Side-chain swaps in a nanobody against 6-carboxy-5,6,7,8-tetrahydropterin synthase

The target, 6-carboxy-5,6,7,8-tetrahydropterin synthase from Zetaproteobacteria: MAIFELSIQTHFSAAHSLRDYPGDCARLHGHNWHVRLYVECEELDEIGLGIDYKIMKNELKAALEPWDHYNLNDVPPFDSINPSSENVARELYREMSRRLDDERIRVSRVEISETCTAKVTYRP

The starting binder, a nanobody: EVQLVESGGGLVQPGGSLRLSCAASGRIDSNFILGWFRQAPGQEREFVALIFWAGGGTDYSDSAKGRFTISRDNAKNTVYLQMNSLKPEDTGVYFCAARDLDYEDEMYWGQGTQVTVSS

Here is the predicted structure of the unmutated complex.
């Protein structure tokens, strides 16, 4: 049985600090956060698509909009949990699953990186 | 290339206020964050406040929260630091800083402006 996995990427800019972790006090703590969203399905629709990538992109950008150009520590749920890459990835996964999942389509994983050399992947 | 010039430092009594300005030259766009650091004699430079050039994001050090306010005027390419309830511990050279988030390793620094809080 074949599985199609579609992905798109984008980015947002945000500051964050981790409560109870000493940071680098000599740097302005903001990043361009790179995001890749993965969606899977076993069946294509009537025109042969898994999901319209424009829909994926628009929904991802909408989910990121409250975070973009803000201090994540001031944006729920990160006003109560540390905005680590792991927590950001998990929260984005949950939001995208809420927006996109149906009986045929499932968000499979989310990748987030703050730097070009390190990333976190969240999958349930 | 970004150049930063601070002004507004001076001598003030404890409990007083100062407003620092940082005029930027060159193009500043939505990929920038700007901020203020300070350095007391014999100490390392420490973070005071930051602001995104676009959007509403700010952050403050613990010592600045509740007393200092960072703001910007995009039309004038200027960032401000309003400092209230000043204490002798706030004495130092205040530096404006900027970072283009697209270029992770680059920080731009101003020359600094002296703030002295003394009776």
């Amino acid at each position: 049985m074949a599985i199609f996995e579609l992905s798109i990427q984008t980015h947002f800019s945000a500051a964050h600090s981790l409560r109870d972790y000493p940071g680098d006090c000599a740097r302005l703590h903001g990043h361009n956060w790179h995001v890749r969203l993965y969606v899977e399905c076993e069946e294509l629709d009537e025109i042969g698509l898994g999901i319209d990538y424009k829909i994926m992109k628009n929904e991802l950008k909408a989910a990121l909009e409250p975070w973009d150009h803000y201090n994540l520590n001031d944006v729920p749920p990160f006003d109560s949990i540390n905005p680590s890459s792991e927590n950001v990835a998990r929260e984005l996964y949950r939001e995208m699953s809420r927006r996109l999942d149906d009986e045929r389509i499932r968000v499979s994983r989310v990748e987030i990186s703050e730097t070009c050399t390190a990333k976190v992947t969240y999958r349930p | 290339e970004v150049q930063l010039v601070e002004s507004g430092g001076g001598l003030v009594q404890p409990g007083g206020s100062l407003r620092l300005s940082c005029a930027a030259s060159g193009r500043i766009d939505s990929n920038f964050i700007l901020g203020w650091f300070r350095q007391a004699p014999g100490q390392e430079r420490e973070f005071v406040a930051l602001i995104f050039w676009a959007g509403g994001g700010t952050d403050y050090s613990d010592s600045a929260k509740g007393r200092f306010t960072i703001s910007r005027d995009n039309a004038k390419n200027t960032v401000y630091l309003q400092m209230n309830s000043l204490k002798p511990e706030d004495t130092g050279v205040y530096f404006c800083a900027a970072r283009d988030l697209d270029y992770e390793d680059e920080m731009y620094w101003g020359q600094g402006t002296q703030v002295t809080v003394s009776s």

The site centres on the target's C25–H29 loop and adjoining G30–N32 strand, together with its S13–A15 strand and H69–N71 loop. Numbering runs sequentially along each chain and follows no antibody scheme. All structures and binding effects here are computed, not measured. Each step makes swaps in the parent sequence, the best binder so far, whose binding loops are CDR1, CDR2 and CDR3.

Step 1. L101 in CDR3 rests against target G30 and H31. Would L101→D be preferred over the parent sequence?

Result: No, the parent is predicted to bind far better. The variant has no reliable pose, perhaps because burying a charge in place of leucine is costly.

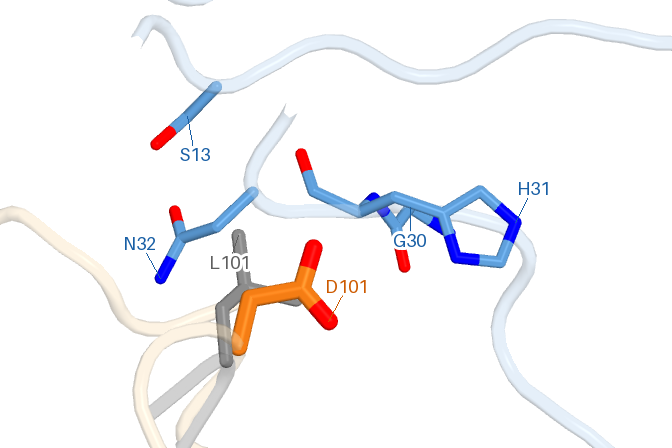
L101→D overlaid on the parent's pose, with the old side chain gray, the new one orange and target S13, G30, H31 and N32 blue. Throughout, dashed lines are the polar contacts of just the one model drawn; the text counts only contacts that most of the models share.

Step 2. M107 in CDR3 lies against target L28. Is it true that M107→Q leaves binding unaffected?

Result: No, predicted binding rises, and the swap is kept. Q107 touches target R27 and L28 and hydrogen-bonds to the backbone of A26 and L28. Its amide probably satisfies backbone groups that methionine cannot.

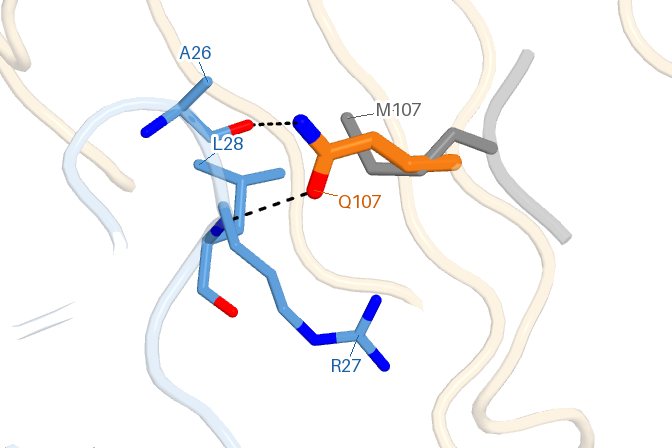
M107→Q beside target A26, R27 and L28.

Step 3. D59 in CDR2 hydrogen-bonds to target H29 and N71. Does D59→S tend to improve or spoil binding?

Result: It is predicted to spoil it, so the parent stays. S59 bonds only to target N71, and binder F47 and L50 lose contact with target H29. Serine may be too short to bridge both partners.

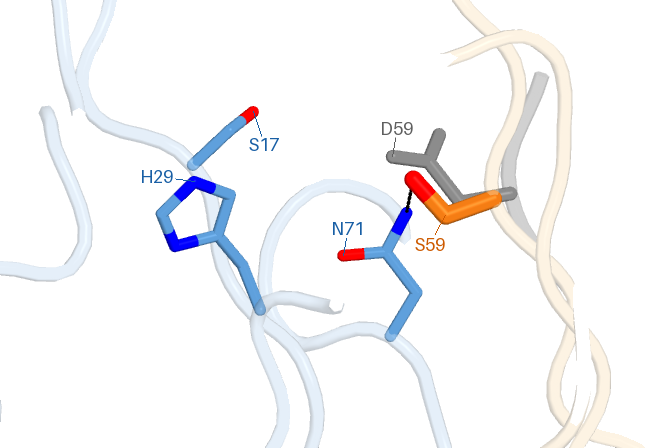
D59→S beside target S17, H29 and N71.

Step 4. G57 in CDR2 makes a backbone hydrogen bond with target H69. R99 in CDR3 touches target R27 and L28 and bonds to the backbone of L28 and G30. Do G57→A and R99→G together hurt binding?

Result: Yes, modelled binding weakens, and neither is kept. A57 touches target H69 without the bond, while G99 only grazes target L28. Either loss could be responsible.

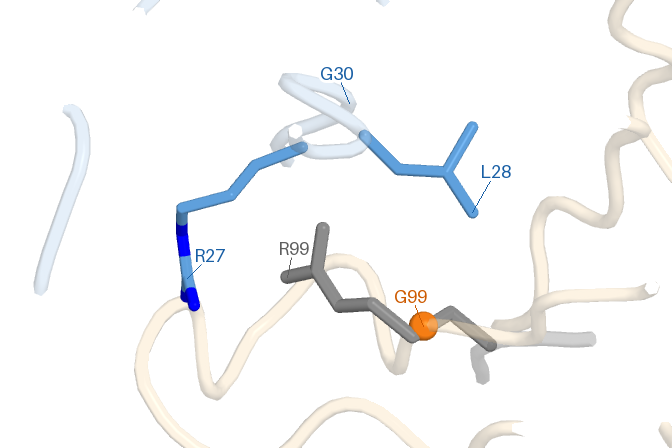
R99→G beside target R27, L28 and G30.

Step 5. A54 in CDR2 just brushes target H69. What happens to binding with A54→Q?

Result: Predicted binding stays about the same, and the parent stands. Glutamine also only brushes target H69, so its extra length seems to find no use.

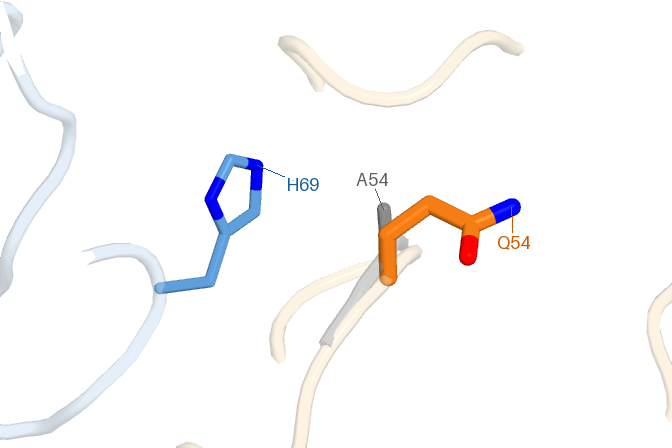
A54→Q beside target H69.

Step 6. Q107 in CDR3 touches target R27 and L28 and bonds to the backbone of A26 and L28. What consequence does Q107→L have?

Result: Computed binding becomes much weaker, so glutamine stays. No dependable pose emerges. Leucine cannot make those bonds, but neither can the original methionine, so its branched shape may also fit poorly.

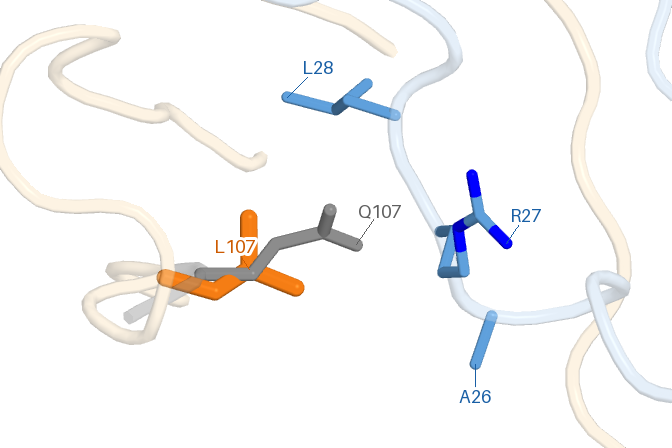
Q107→L beside target A26, R27 and L28.

Step 7. In CDR1, I33 rests on target L28 and G35 grazes it, while D59 in CDR2 bonds to target H29 and N71. Would a variant with I33→S, G35→A and D59→K be preferred?

Result: No, the parent is expected to bind far better. The variant cannot be placed with confidence. Lost hydrophobic contact, crowding and charge reversal are all possible causes.

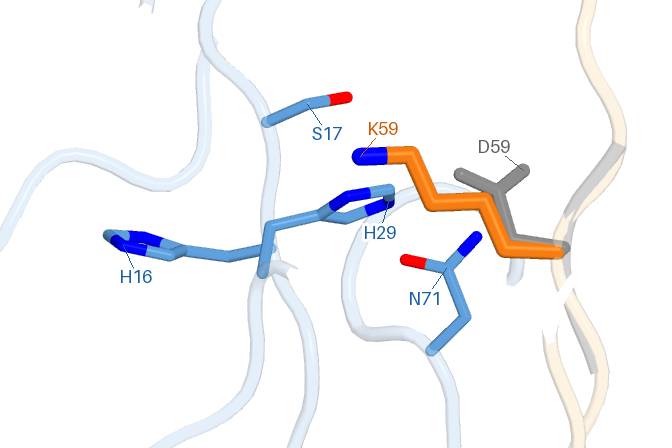
D59→K overlaid on the parent's pose, near target H16, S17, H29 and N71.

Step 8. Binder D59 bridges target H29 and N71. Is it true that D59→K alone leaves binding unaffected?

Result: No, predicted binding drops, and aspartate stays. Lysine touches target N71 and reaches the backbone of H16, apparently a poor trade for the two original bonds. The drop is smaller than in step 7, suggesting that the CDR1 swaps add harm there.

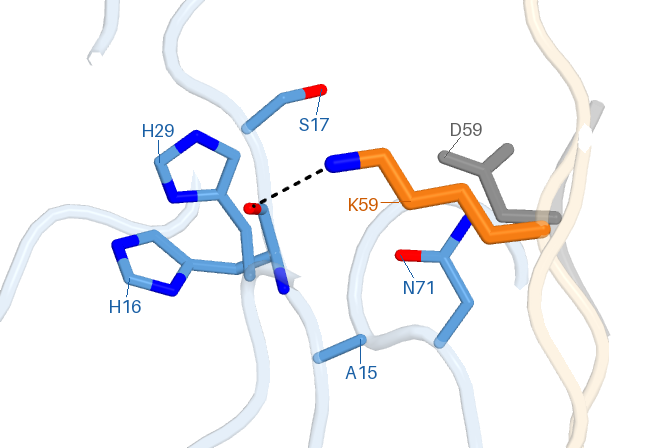
D59→K beside target H16, H29 and N71.

Step 9. In CDR2, F52 covers target S13–A15, H69 and Y70, and G56 skims the last two. Do F52→V and G56→R together improve or spoil binding?

Result: They are predicted to spoil it badly and are dropped. R56 gains a backbone bond with target H69, but V52 touches only H69. Losing the ring's broad coverage is a plausible cause, though arginine may contribute.

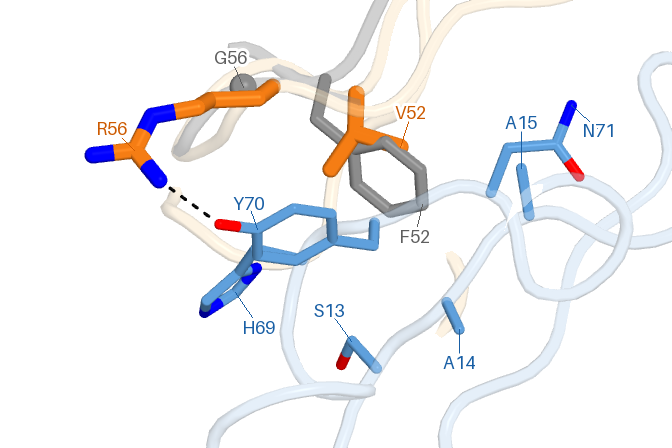
F52→V and G56→R beside target S13–A15 and H69–N71.

Step 10. G56 in CDR2 skims target H69 and Y70, and A97 in CDR3 sits against target L28. Do G56→D and A97→E hurt binding?

Result: Yes, modelled binding falls sharply, and the parent stays. There is no trustworthy pose. A carboxylate against hydrophobic L28 could be costly, as could losing glycine's flexibility.

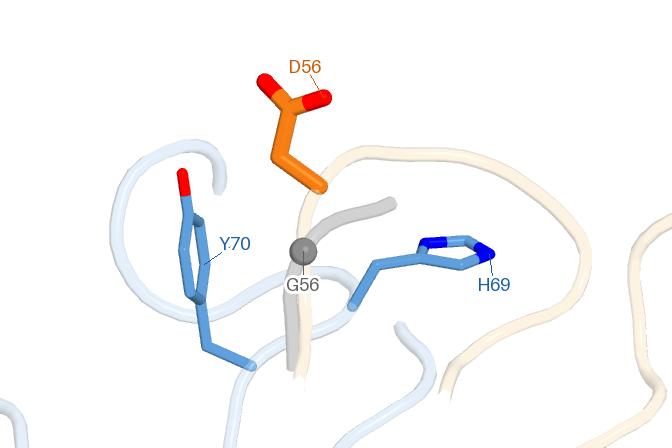
G56→D beside target H69 and Y70.

Step 11. I33 in CDR1 rests on target L28, and D102 in CDR3 hydrogen-bonds to target N32. What happens with I33→L and D102→Q?

Result: Predicted binding increases, and both enter the parent sequence. L33 still rests on target L28, while Q102 hardly reaches target N32. These contacts do not explain the gain, and neither swap can be credited alone.

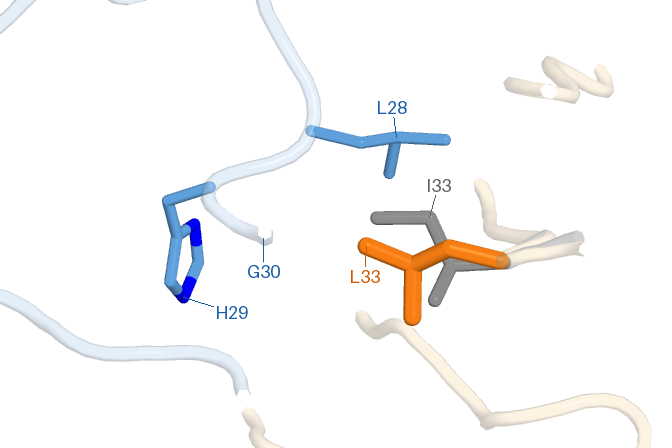
I33→L beside target L28, H29 and G30.

Step 12. G35 in CDR1 grazes target L28, F52 in CDR2 covers target S13–A15, H69 and Y70, and the backbone of E104 in CDR3 bonds to target R27. What consequence do G35→V, F52→Y and E104→Y have?

Result: Computed binding becomes far weaker, and none is kept. No convincing pose is found. Each swap adds bulk, so crowding is possible, but its source is unclear.

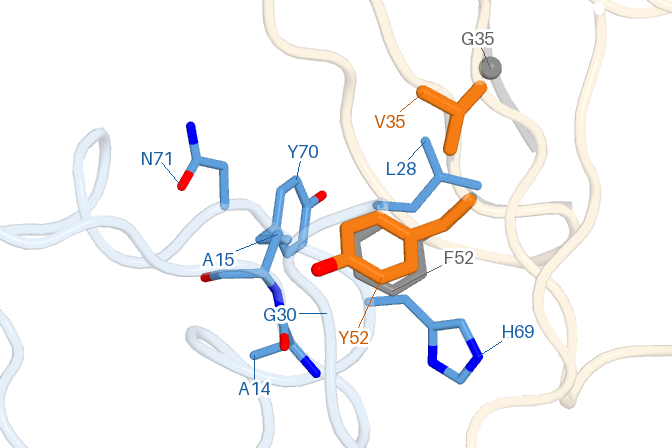
F52→Y and G35→V overlaid on the parent's pose, near target A14, A15, L28, G30 and H69–N71.

Step 13. Binder A54 brushes target H69. Binder R99 bonds to the backbone of target L28 and G30, close to the like charge of R27. Would a variant with A54→Q and R99→Q be preferred?

Result: No, the parent is predicted to bind far better. Q54 remains peripheral. Q99 touches target L28 and G30 but bonds only to G30, while binder R45 and F47 gain bonds to the target backbone at A26 and C25. Given step 5, R99→Q is the likelier cause in this parent.

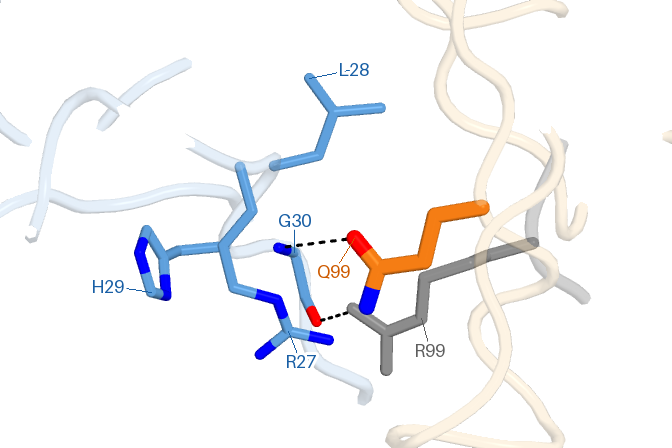
R99→Q beside target R27–G30.

Step 14. Binder D59 still bonds to target H29 and N71. Is it true that D59→S leaves binding unaffected in a parent carrying L33 and Q102?

Result: No, expected binding drops, and the parent stands. As in step 3, S59 bonds only to target N71, and binder F47 and L50 leave target H29, apparently with too little in return.

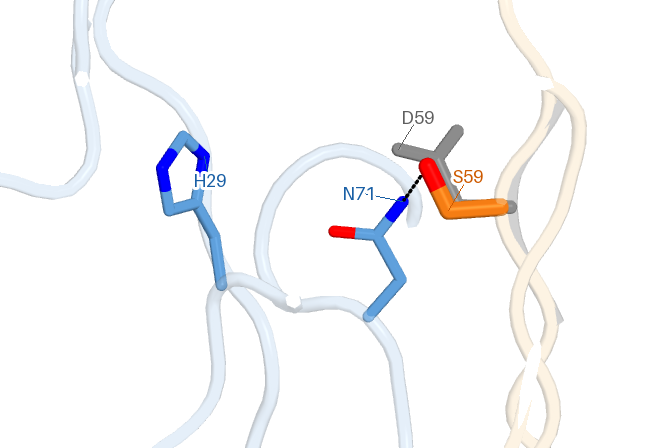
D59→S beside target H29 and N71.

Step 15. In CDR2, L50 touches target A15 and H29, G56 skims target H69 and Y70, and D59 bonds to target H29 and N71. Do L50→P, G56→N and D59→E improve or spoil binding?

Result: They are predicted to spoil it and are dropped. P50 touches target A15 and N71, N56 grazes target Y70, and E59 finds no lasting partner. Binder G57 loses its backbone bond with target H69, suggesting that the loop shifts.

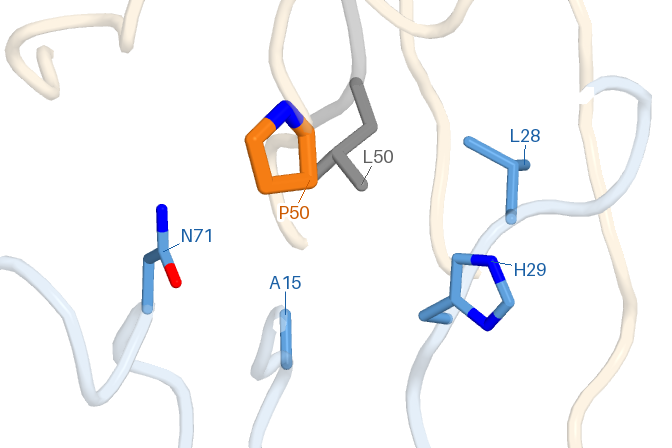
L50→P beside target A15, L28, H29 and N71.

Step 16. Binder D59 bonds to target H29 and N71, R99 bonds to the backbone of target L28 and G30, and Q102 hardly reaches target N32. Do D59→S, R99→Q and Q102→D together hurt binding?

Result: No, they help in the prediction, and all are carried forward. S59 bonds to target N71 and D74, Q99 to the backbone of target G30, and D102 to target N32. Binder F47 and L50 again leave target H29, while the R45 and F47 bonds of step 13 return.

Charge balance may explain why swaps from losing variants work together. Removing D59 or R99 shifts the binder's net charge, whereas removing both cancels out and may ease repulsion near target D74 and R27. The share owed to D102, which adds a negative charge, is unknown.

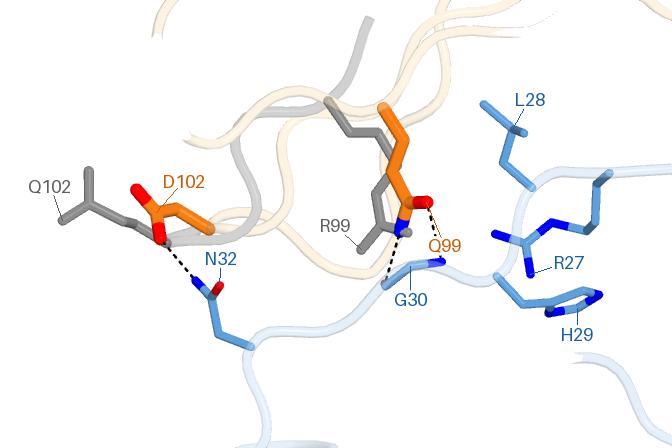
R99→Q and Q102→D beside target R27–G30 and N32.

Step 17. A54 in CDR2 still only brushes target H69. What happens with A54→Q in this parent?

Result: Modelled binding essentially stays put, and alanine is retained. Q54 scarcely meets target H69, as suits an edge position. Binder N31 gains bonds to target S13 and N32 without evident benefit.

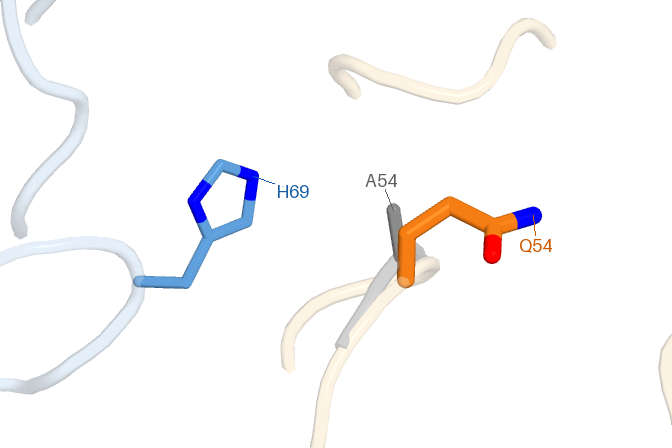
A54→Q beside target H69.

The best design overall carries I33→L, D59→S, R99→Q and M107→Q. It has a confidently modelled interface and is predicted to bind far better than the start.

Its sequence: EVQLVESGGGLVQPGGSLRLSCAASGRIDSNFLLGWFRQAPGQEREFVALIFWAGGGTSYSDSAKGRFTISRDNAKNTVYLQMNSLKPEDTGVYFCAAQDLDYEDEQYWGQGTQVTVSS

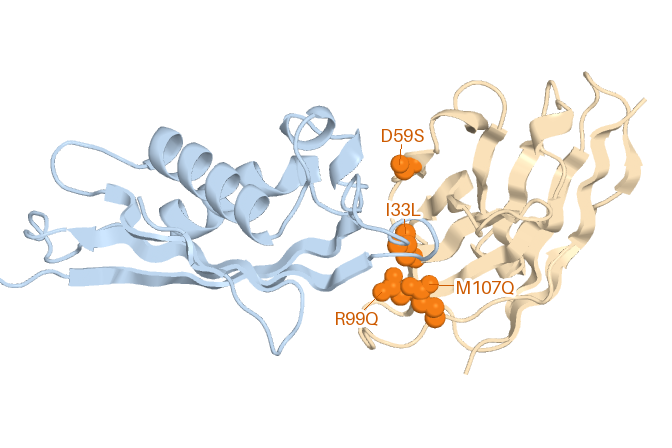
The final complex, with the target pale blue, the binder pale orange and side chains that differ from the start as orange spheres.

The predictions favor a binder that surrounds target L28 with uncharged side chains and hydrogen-bonds to the nearby backbone. Binder L33, F37 and A97 supply the hydrophobic contact, while Q99, Q107 and framework residues R45 and F47 supply the bonds. Glutamine at 107 is the clearest single gain. On the flanks, the favored binder keeps phenylalanine at 52 against target A14, A15, H69 and Y70, and leucine at 101 against target G30 and H31.

Binder positions 59, 99 and 102 are best judged together. Serine, glutamine and aspartate are favored as a set, but with arginine at 99, aspartate is the best residue tried at 59. Position 54 accepts alanine or glutamine. The predictions argue against aspartate at 101, leucine at 107 and lysine at 59. With less certainty, since these swaps come only in groups, they also discourage replacing F52, substituting the glycines at 35, 56 and 57, and putting a charge at 97.